# A nanobody against a thioredoxin-domain protein from Aspergillus

A loop glutamate is the most distinctive residue of the site examined here, with side chains from all three CDRs of the starting nanobody gathered around it. The target is a thioredoxin domain-containing protein from Aspergillus, and the sequence may cover only one domain. All structures and outcomes below are model predictions, and experiments might show different effects on binding.

Target sequence: MPVREVNTFQEFQEIINKDTPSVFDFCTDGCSSCKATSPRFEHLAEDIEGPEFYKLNVEKVPDAAHEAGITAMPTFITFKNGAKMDELIGAEPHRLQAFVEGAAKM

Starting nanobody: EVQLVESGGGLVQAGGSLRLSCAASGSSVSGQSTGWYRQAPGKQRVVVASIFSDGSITYSNSVKGRFTISRDNAKNTVYLQMNSLKPEDTAVYYCWLLVNSITLYWGQGTQVTVSS

Residues are numbered sequentially along each chain, without an antibody numbering scheme. The glutamate is the target's E59, which meets the binder's S33, F52, W96 and L98. CDR3 also forms backbone hydrogen bonds with the target's loop residues T28, T71 and M73, while the framework rests against a helical surface that includes F9, P62, D63, H66 and E67.

Every substitution is made in the binder, and each variant is compared with the template, meaning the best design up to that point.

## 1. L104->D

In CDR3, L104 forms a main-chain hydrogen bond with the backbone of the target's T71. Replacing it with aspartate gives a large predicted loss, and the complex cannot be modelled reliably. The neighbouring target residues V58, I70 and M73 are nonpolar, so a carboxylate here would probably shed water without finding a compensating partner.

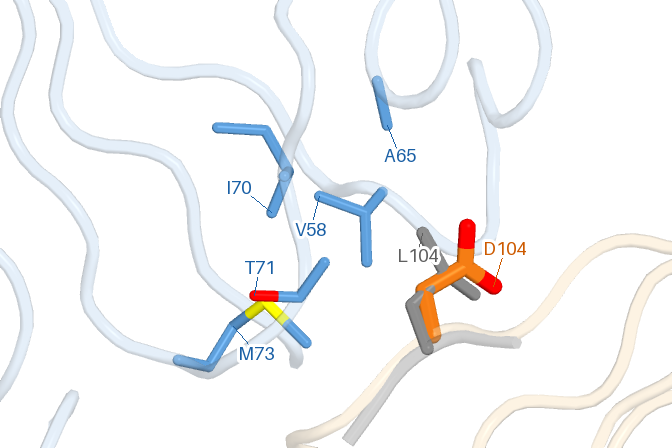
L104->D laid onto the template's pose near V58, I70, T71 and M73, with the old side chain in gray, the new one in orange and target residues in blue. Here and below, any dashes link polar atoms that lie close in one sampled model; a bond that most other predictions lack is treated as absent in the text.

## 2. W96->N

The indole of W96, at the base of CDR3, lies against the target's E59 and P62. Asparagine in its place is predicted to be harmful. The nanobody adopts a different pose, in which N96 makes no consistent contact with the target. A small amide presumably cannot replace the broad surface that the ring offers to the proline and the glutamate.

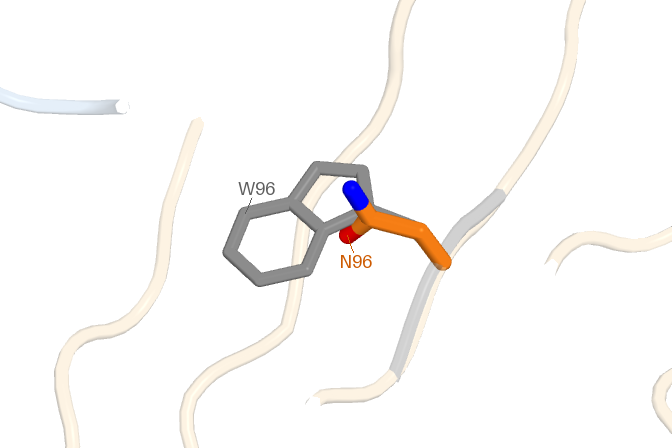
W96->N, with the template laid onto the variant's pose and no target residue near enough to be drawn.

## 3. L98->F

L98, also in CDR3, sits against the target's T28 and E59. Phenylalanine is expected to hurt badly, and no dependable pose emerges. Since both side chains are hydrophobic, the likelier problem is shape: a rigid ring may be too large for the space between these target loops.

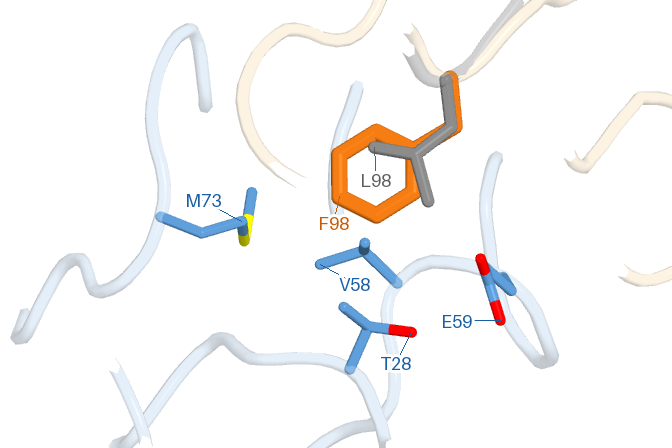
L98->F beside the target's T28, V58, E59 and M73.

## 4. T103->Q

The CDR3 residue T103 only grazes the target's T71 and M73. The change to glutamine is predicted to be harmless but brings no advantage, so the template keeps threonine. Q103 does reach the target's A72, a contact that seems to count for little. This side chain probably points largely toward solvent, where either polar residue is comfortable.

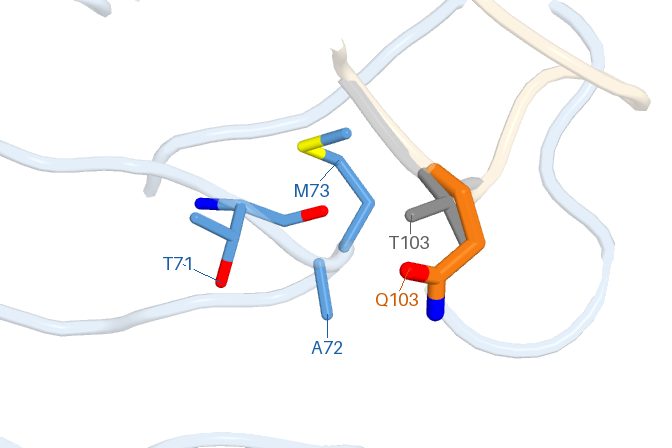
T103->Q with the target's T71, A72 and M73.

## 5. W96->R

Arginine now replaces the tryptophan that covers the target's E59 and P62. The predicted loss is large, with no trustworthy placement of the nanobody. Although arginine could in principle pair with E59, a flexible, charged chain is probably a poor stand-in for a rigid aromatic surface.

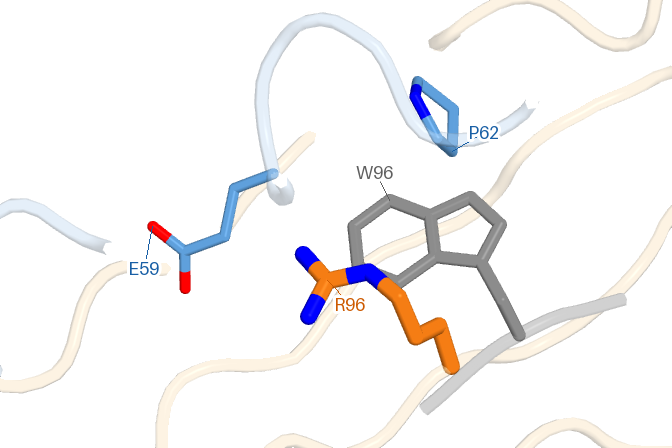
W96->R next to the target's E59 and P62.

## 6. L104->Y

This variant puts tyrosine at the leucine whose backbone pairs with the target's T71. It is predicted to be very harmful, and the binding geometry is left unresolved. A long phenolic side chain may overfill the nonpolar recess here and push the paired backbones apart.

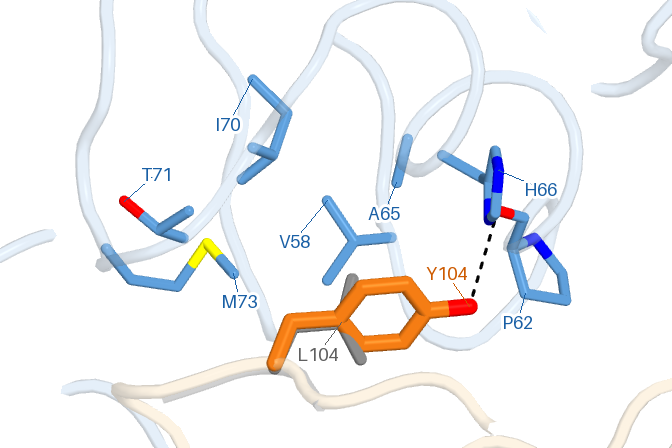
L104->Y among the target's V58, A65, H66, I70, T71 and M73.

## 7. S33->G

In CDR1, the binder's S33 touches the target's E59 and hydrogen-bonds to it. Glycine produces neither a predicted gain nor a predicted loss, and serine stays in the template. G33 hardly reaches the glutamate, but the binder's S53 now bonds to it through both backbone and side chain. That replacement may explain why the original hydroxyl is dispensable.

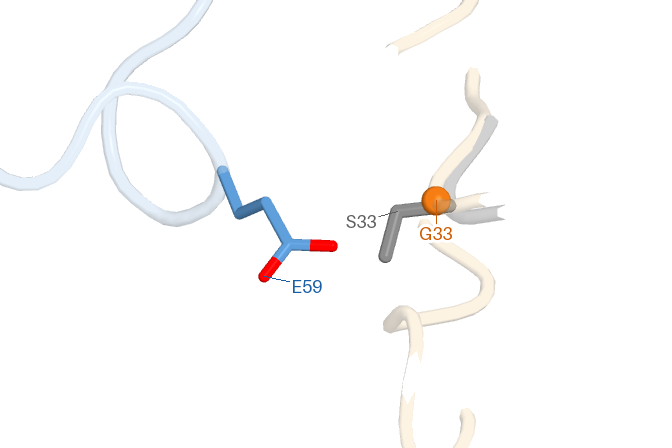
S33->G beside the target's E59.

## 8. I102->W

The backbone of I102, in CDR3, is hydrogen-bonded to that of the target's M73. Tryptophan is expected to hurt severely, and the variant yields no credible complex. One plausible reading is that the indole crowds the adjacent target loop around C31 and disturbs the pairing, although a single substitution cannot establish this.

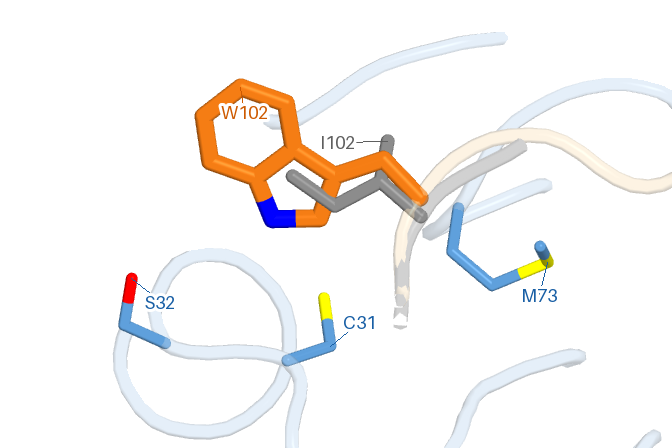
I102->W near the target's C31, S32 and M73.

## 9. L104->I

Here the leucine that pairs with the target's T71 is exchanged for its isomer, isoleucine. The result is a large predicted gain, and this variant becomes the template. I104 keeps the backbone bond and now nestles against the target's V58, I70, T71 and M73. Elsewhere, the binder's R45 acquires a hydrogen bond to the backbone of the target's D63.

Because size and hydrophobicity hardly change, the benefit probably comes from shape. Branching at the beta carbon places nonpolar bulk close to the main chain, where it appears to fill the recess better. It also favors the extended conformation that backbone pairing requires.

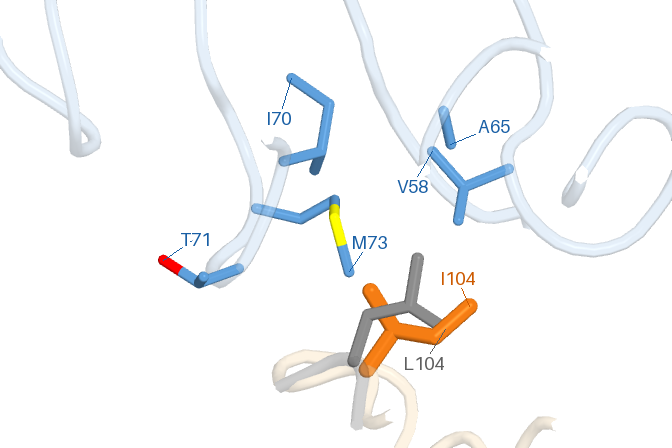
L104->I among the target's V58, A65, I70, T71 and M73.

## 10. I104->G

Glycine removes the side chain with which I104 contacts the target's V58, I70, T71 and M73. This is predicted to be very harmful, and no reliable pose remains. Glycine could still form the main-chain bond, which suggests that the bond needs a side chain to fill the recess and steady the loop.

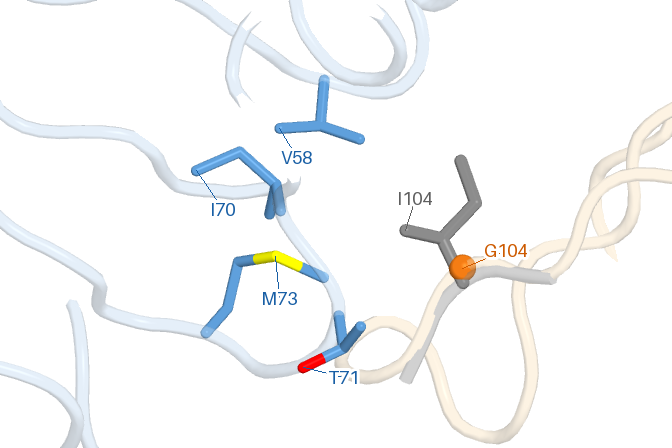
I104->G laid onto the template's pose, with the target's V58, I70, T71 and M73.

## 11. I104->Q

Glutamine is the next replacement for the isoleucine seated among the target's V58, I70, T71 and M73. A large predicted loss follows, again without a convincing pose. The amide is neutral and of moderate size, so avoiding charge and excess bulk is apparently insufficient. The recess seems to require a well-fitted hydrocarbon.

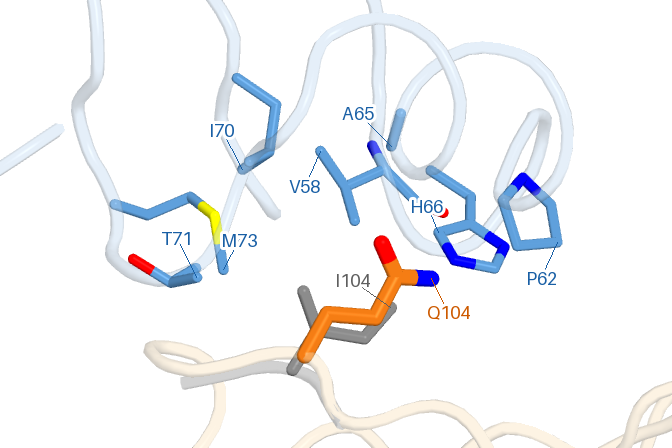
I104->Q laid onto the template's pose, near the target's V58, H66, I70, T71 and M73.

## 12. S33->Y

The binder's S33, which hydrogen-bonds to the target's E59, is changed to tyrosine. The substitution is expected to hurt greatly, and the nanobody's position becomes uncertain. Tyrosine retains a hydroxyl but carries it at the far end of a ring. Given that glycine is tolerated, lack of room is the likely cause.

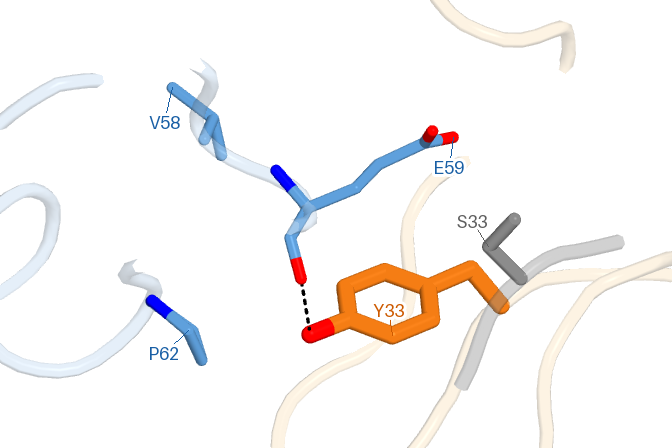
S33->Y with the target's V58, E59 and P62.

## 13. S33->K

Lysine takes the place of the same serine, the hydrogen-bond partner of the target's E59. The outcome is a large predicted loss. Even so, K33 lies against E59, forms a salt bridge with it and bonds to the backbone of the target's D29. The binder's Y94 picks up contact with the target's H66, while the binder's F52 loses contact with E59.

These mostly attractive contacts do not account for so large a loss. Taken with the glycine and tyrosine variants, the result suggests that a long side chain disrupts the close arrangement around E59, whatever its charge.

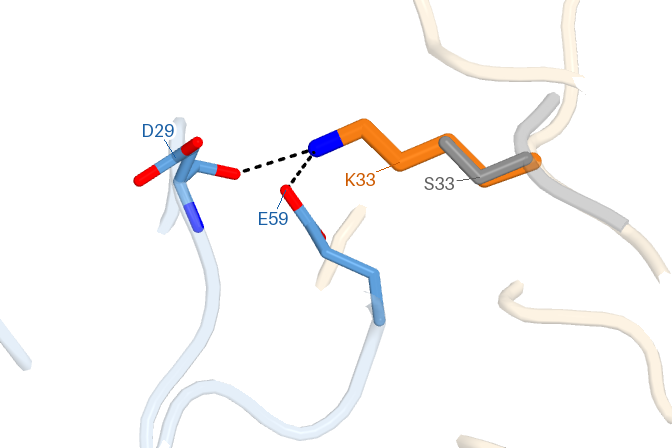
S33->K beside the target's D29 and E59.

## 14. S101->D

In CDR3, S101 makes a backbone hydrogen bond with the target's T28 and rests against G30. Aspartate is predicted to be harmless, though no better, and is not carried forward. D101 preserves both interactions while bringing a negative charge near the target's E59. The position may be exposed enough for water to screen the repulsion.

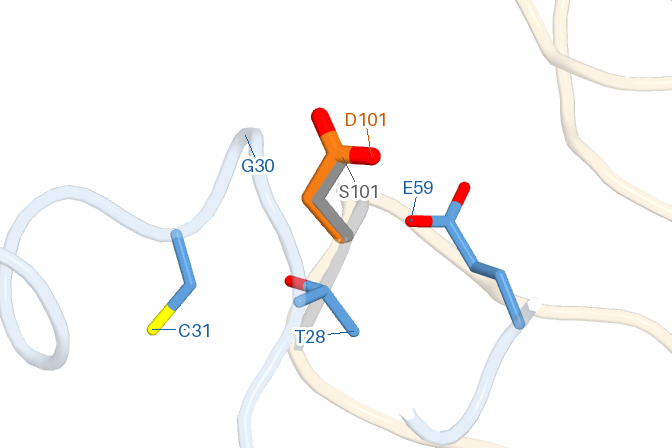
S101->D with the target's T28, G30, C31 and E59.

## 15. W96->F

Phenylalanine offers a smaller aromatic ring where W96 spans the target's E59 and P62. It is predicted to be very harmful. F96 still touches P62 but no longer reaches E59. In the framework, Q44 loses contact with the target's Q10, and R45 loses its bond to the backbone of the target's D63. Together with the asparagine and arginine variants, this suggests that the full indole is needed to cover both residues and keep the framework seated.

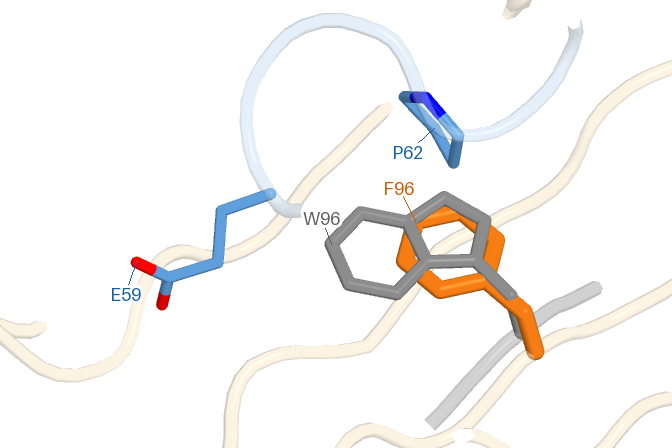
W96->F next to the target's E59 and P62.

## 16. L98->K

L98, in contact with the target's T28 and E59, is replaced by lysine. A large loss is predicted, and the complex has no well-defined arrangement. The nearby glutamate evidently does not make a positive charge welcome. Like phenylalanine, lysine may be too long for this space, and partly burying its charge would add a further cost.

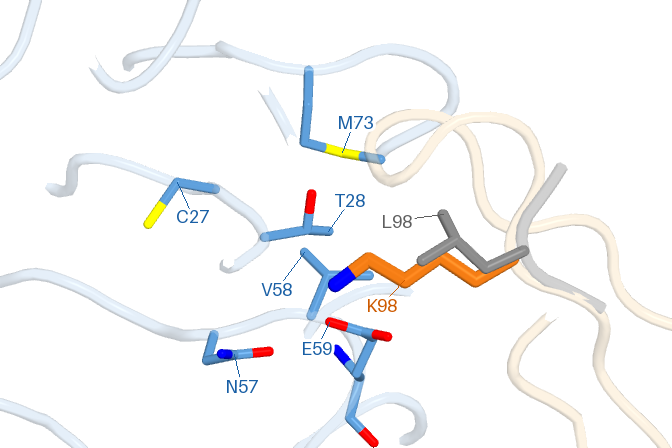
L98->K laid onto the template's pose, near the target's T28, N57, V58, E59 and M73.

## 17. L98->V

Valine shortens the side chain that lies between the target's T28 and E59. The substitution is predicted to be helpful, and it joins I104 in the template. V98 keeps the contact with E59 and gives up the one with T28, while the binder's T103 now meets the target's A72. A compact nonpolar residue may let CDR3 settle more closely, which would also explain why phenylalanine and lysine fare poorly.

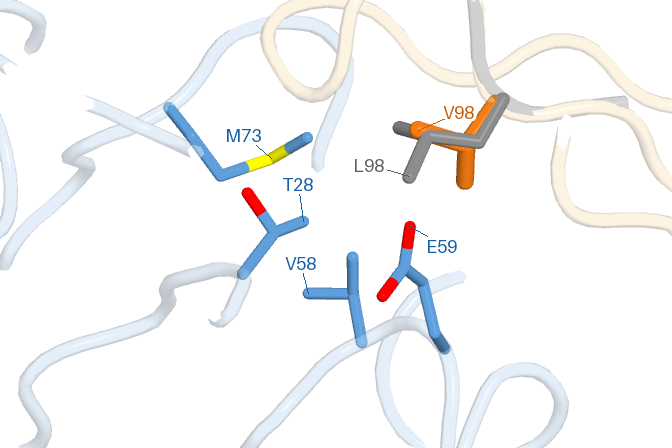
L98->V beside the target's T28, V58, E59 and M73.

## 18. S50->T

In CDR2, S50 makes only glancing contact with the target's E59. Threonine is expected neither to help nor to hurt, so serine is retained. T50 remains just as peripheral, and its extra methyl group apparently finds nothing useful to touch.

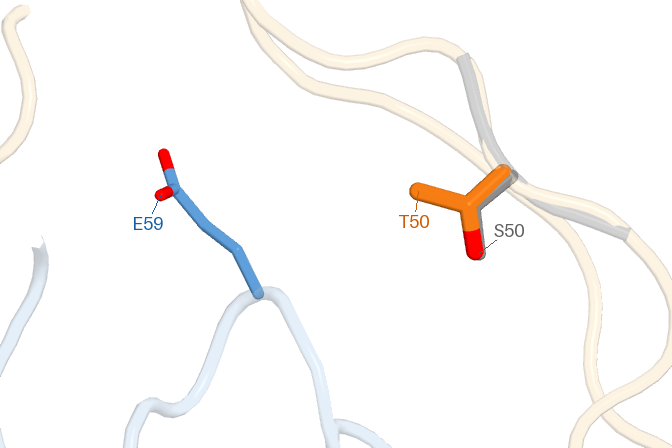
S50->T near the target's E59.

## The final design and what the target asks of a binder

The best design carries L98->V/L104->I. It shows a large predicted gain over the starting nanobody, and its interface is modelled with confidence.

Final nanobody: EVQLVESGGGLVQAGGSLRLSCAASGSSVSGQSTGWYRQAPGKQRVVVASIFSDGSITYSNSVKGRFTISRDNAKNTVYLQMNSLKPEDTAVYYCWLVVNSITIYWGQGTQVTVSS

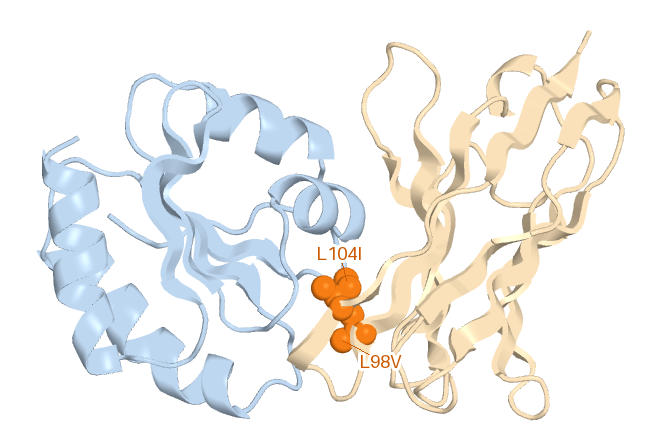
The whole final complex, with the target in pale blue, the binder in pale orange and the side chains that differ from the start as orange spheres.

The predictions favor a CDR3 that pairs with the target's backbone, through binder positions 102 and 104, and that fits its surface closely. At 104 they favor isoleucine, whose branched side chain suits the recess formed by the target's V58, I70, T71 and M73. Leucine serves less well, and glycine or a polar, acidic or aromatic residue is expected to hurt badly. At 102, isoleucine is preferred to the bulk of tryptophan.

Around the target's E59, fit appears to matter more than opposite charge. The predictions favor tryptophan at binder position 96, covering both E59 and P62, a compact valine at 98, and serine or glycine at 33. They disfavor larger side chains at 33 and 98, and none of the positive charges placed at these three positions is predicted to help. Binder positions 50, 101 and 103 accept the polar substitutions tried without benefit.

The framework completes the modelled interface. Y37, Y94 and W106 lie against the target's H66, R45 forms a salt bridge with E67, and the backbones of V46 and V47 bond to D63. None of these binder residues is varied here, so their individual contributions are unknown, but the design that the predictions favor retains them all.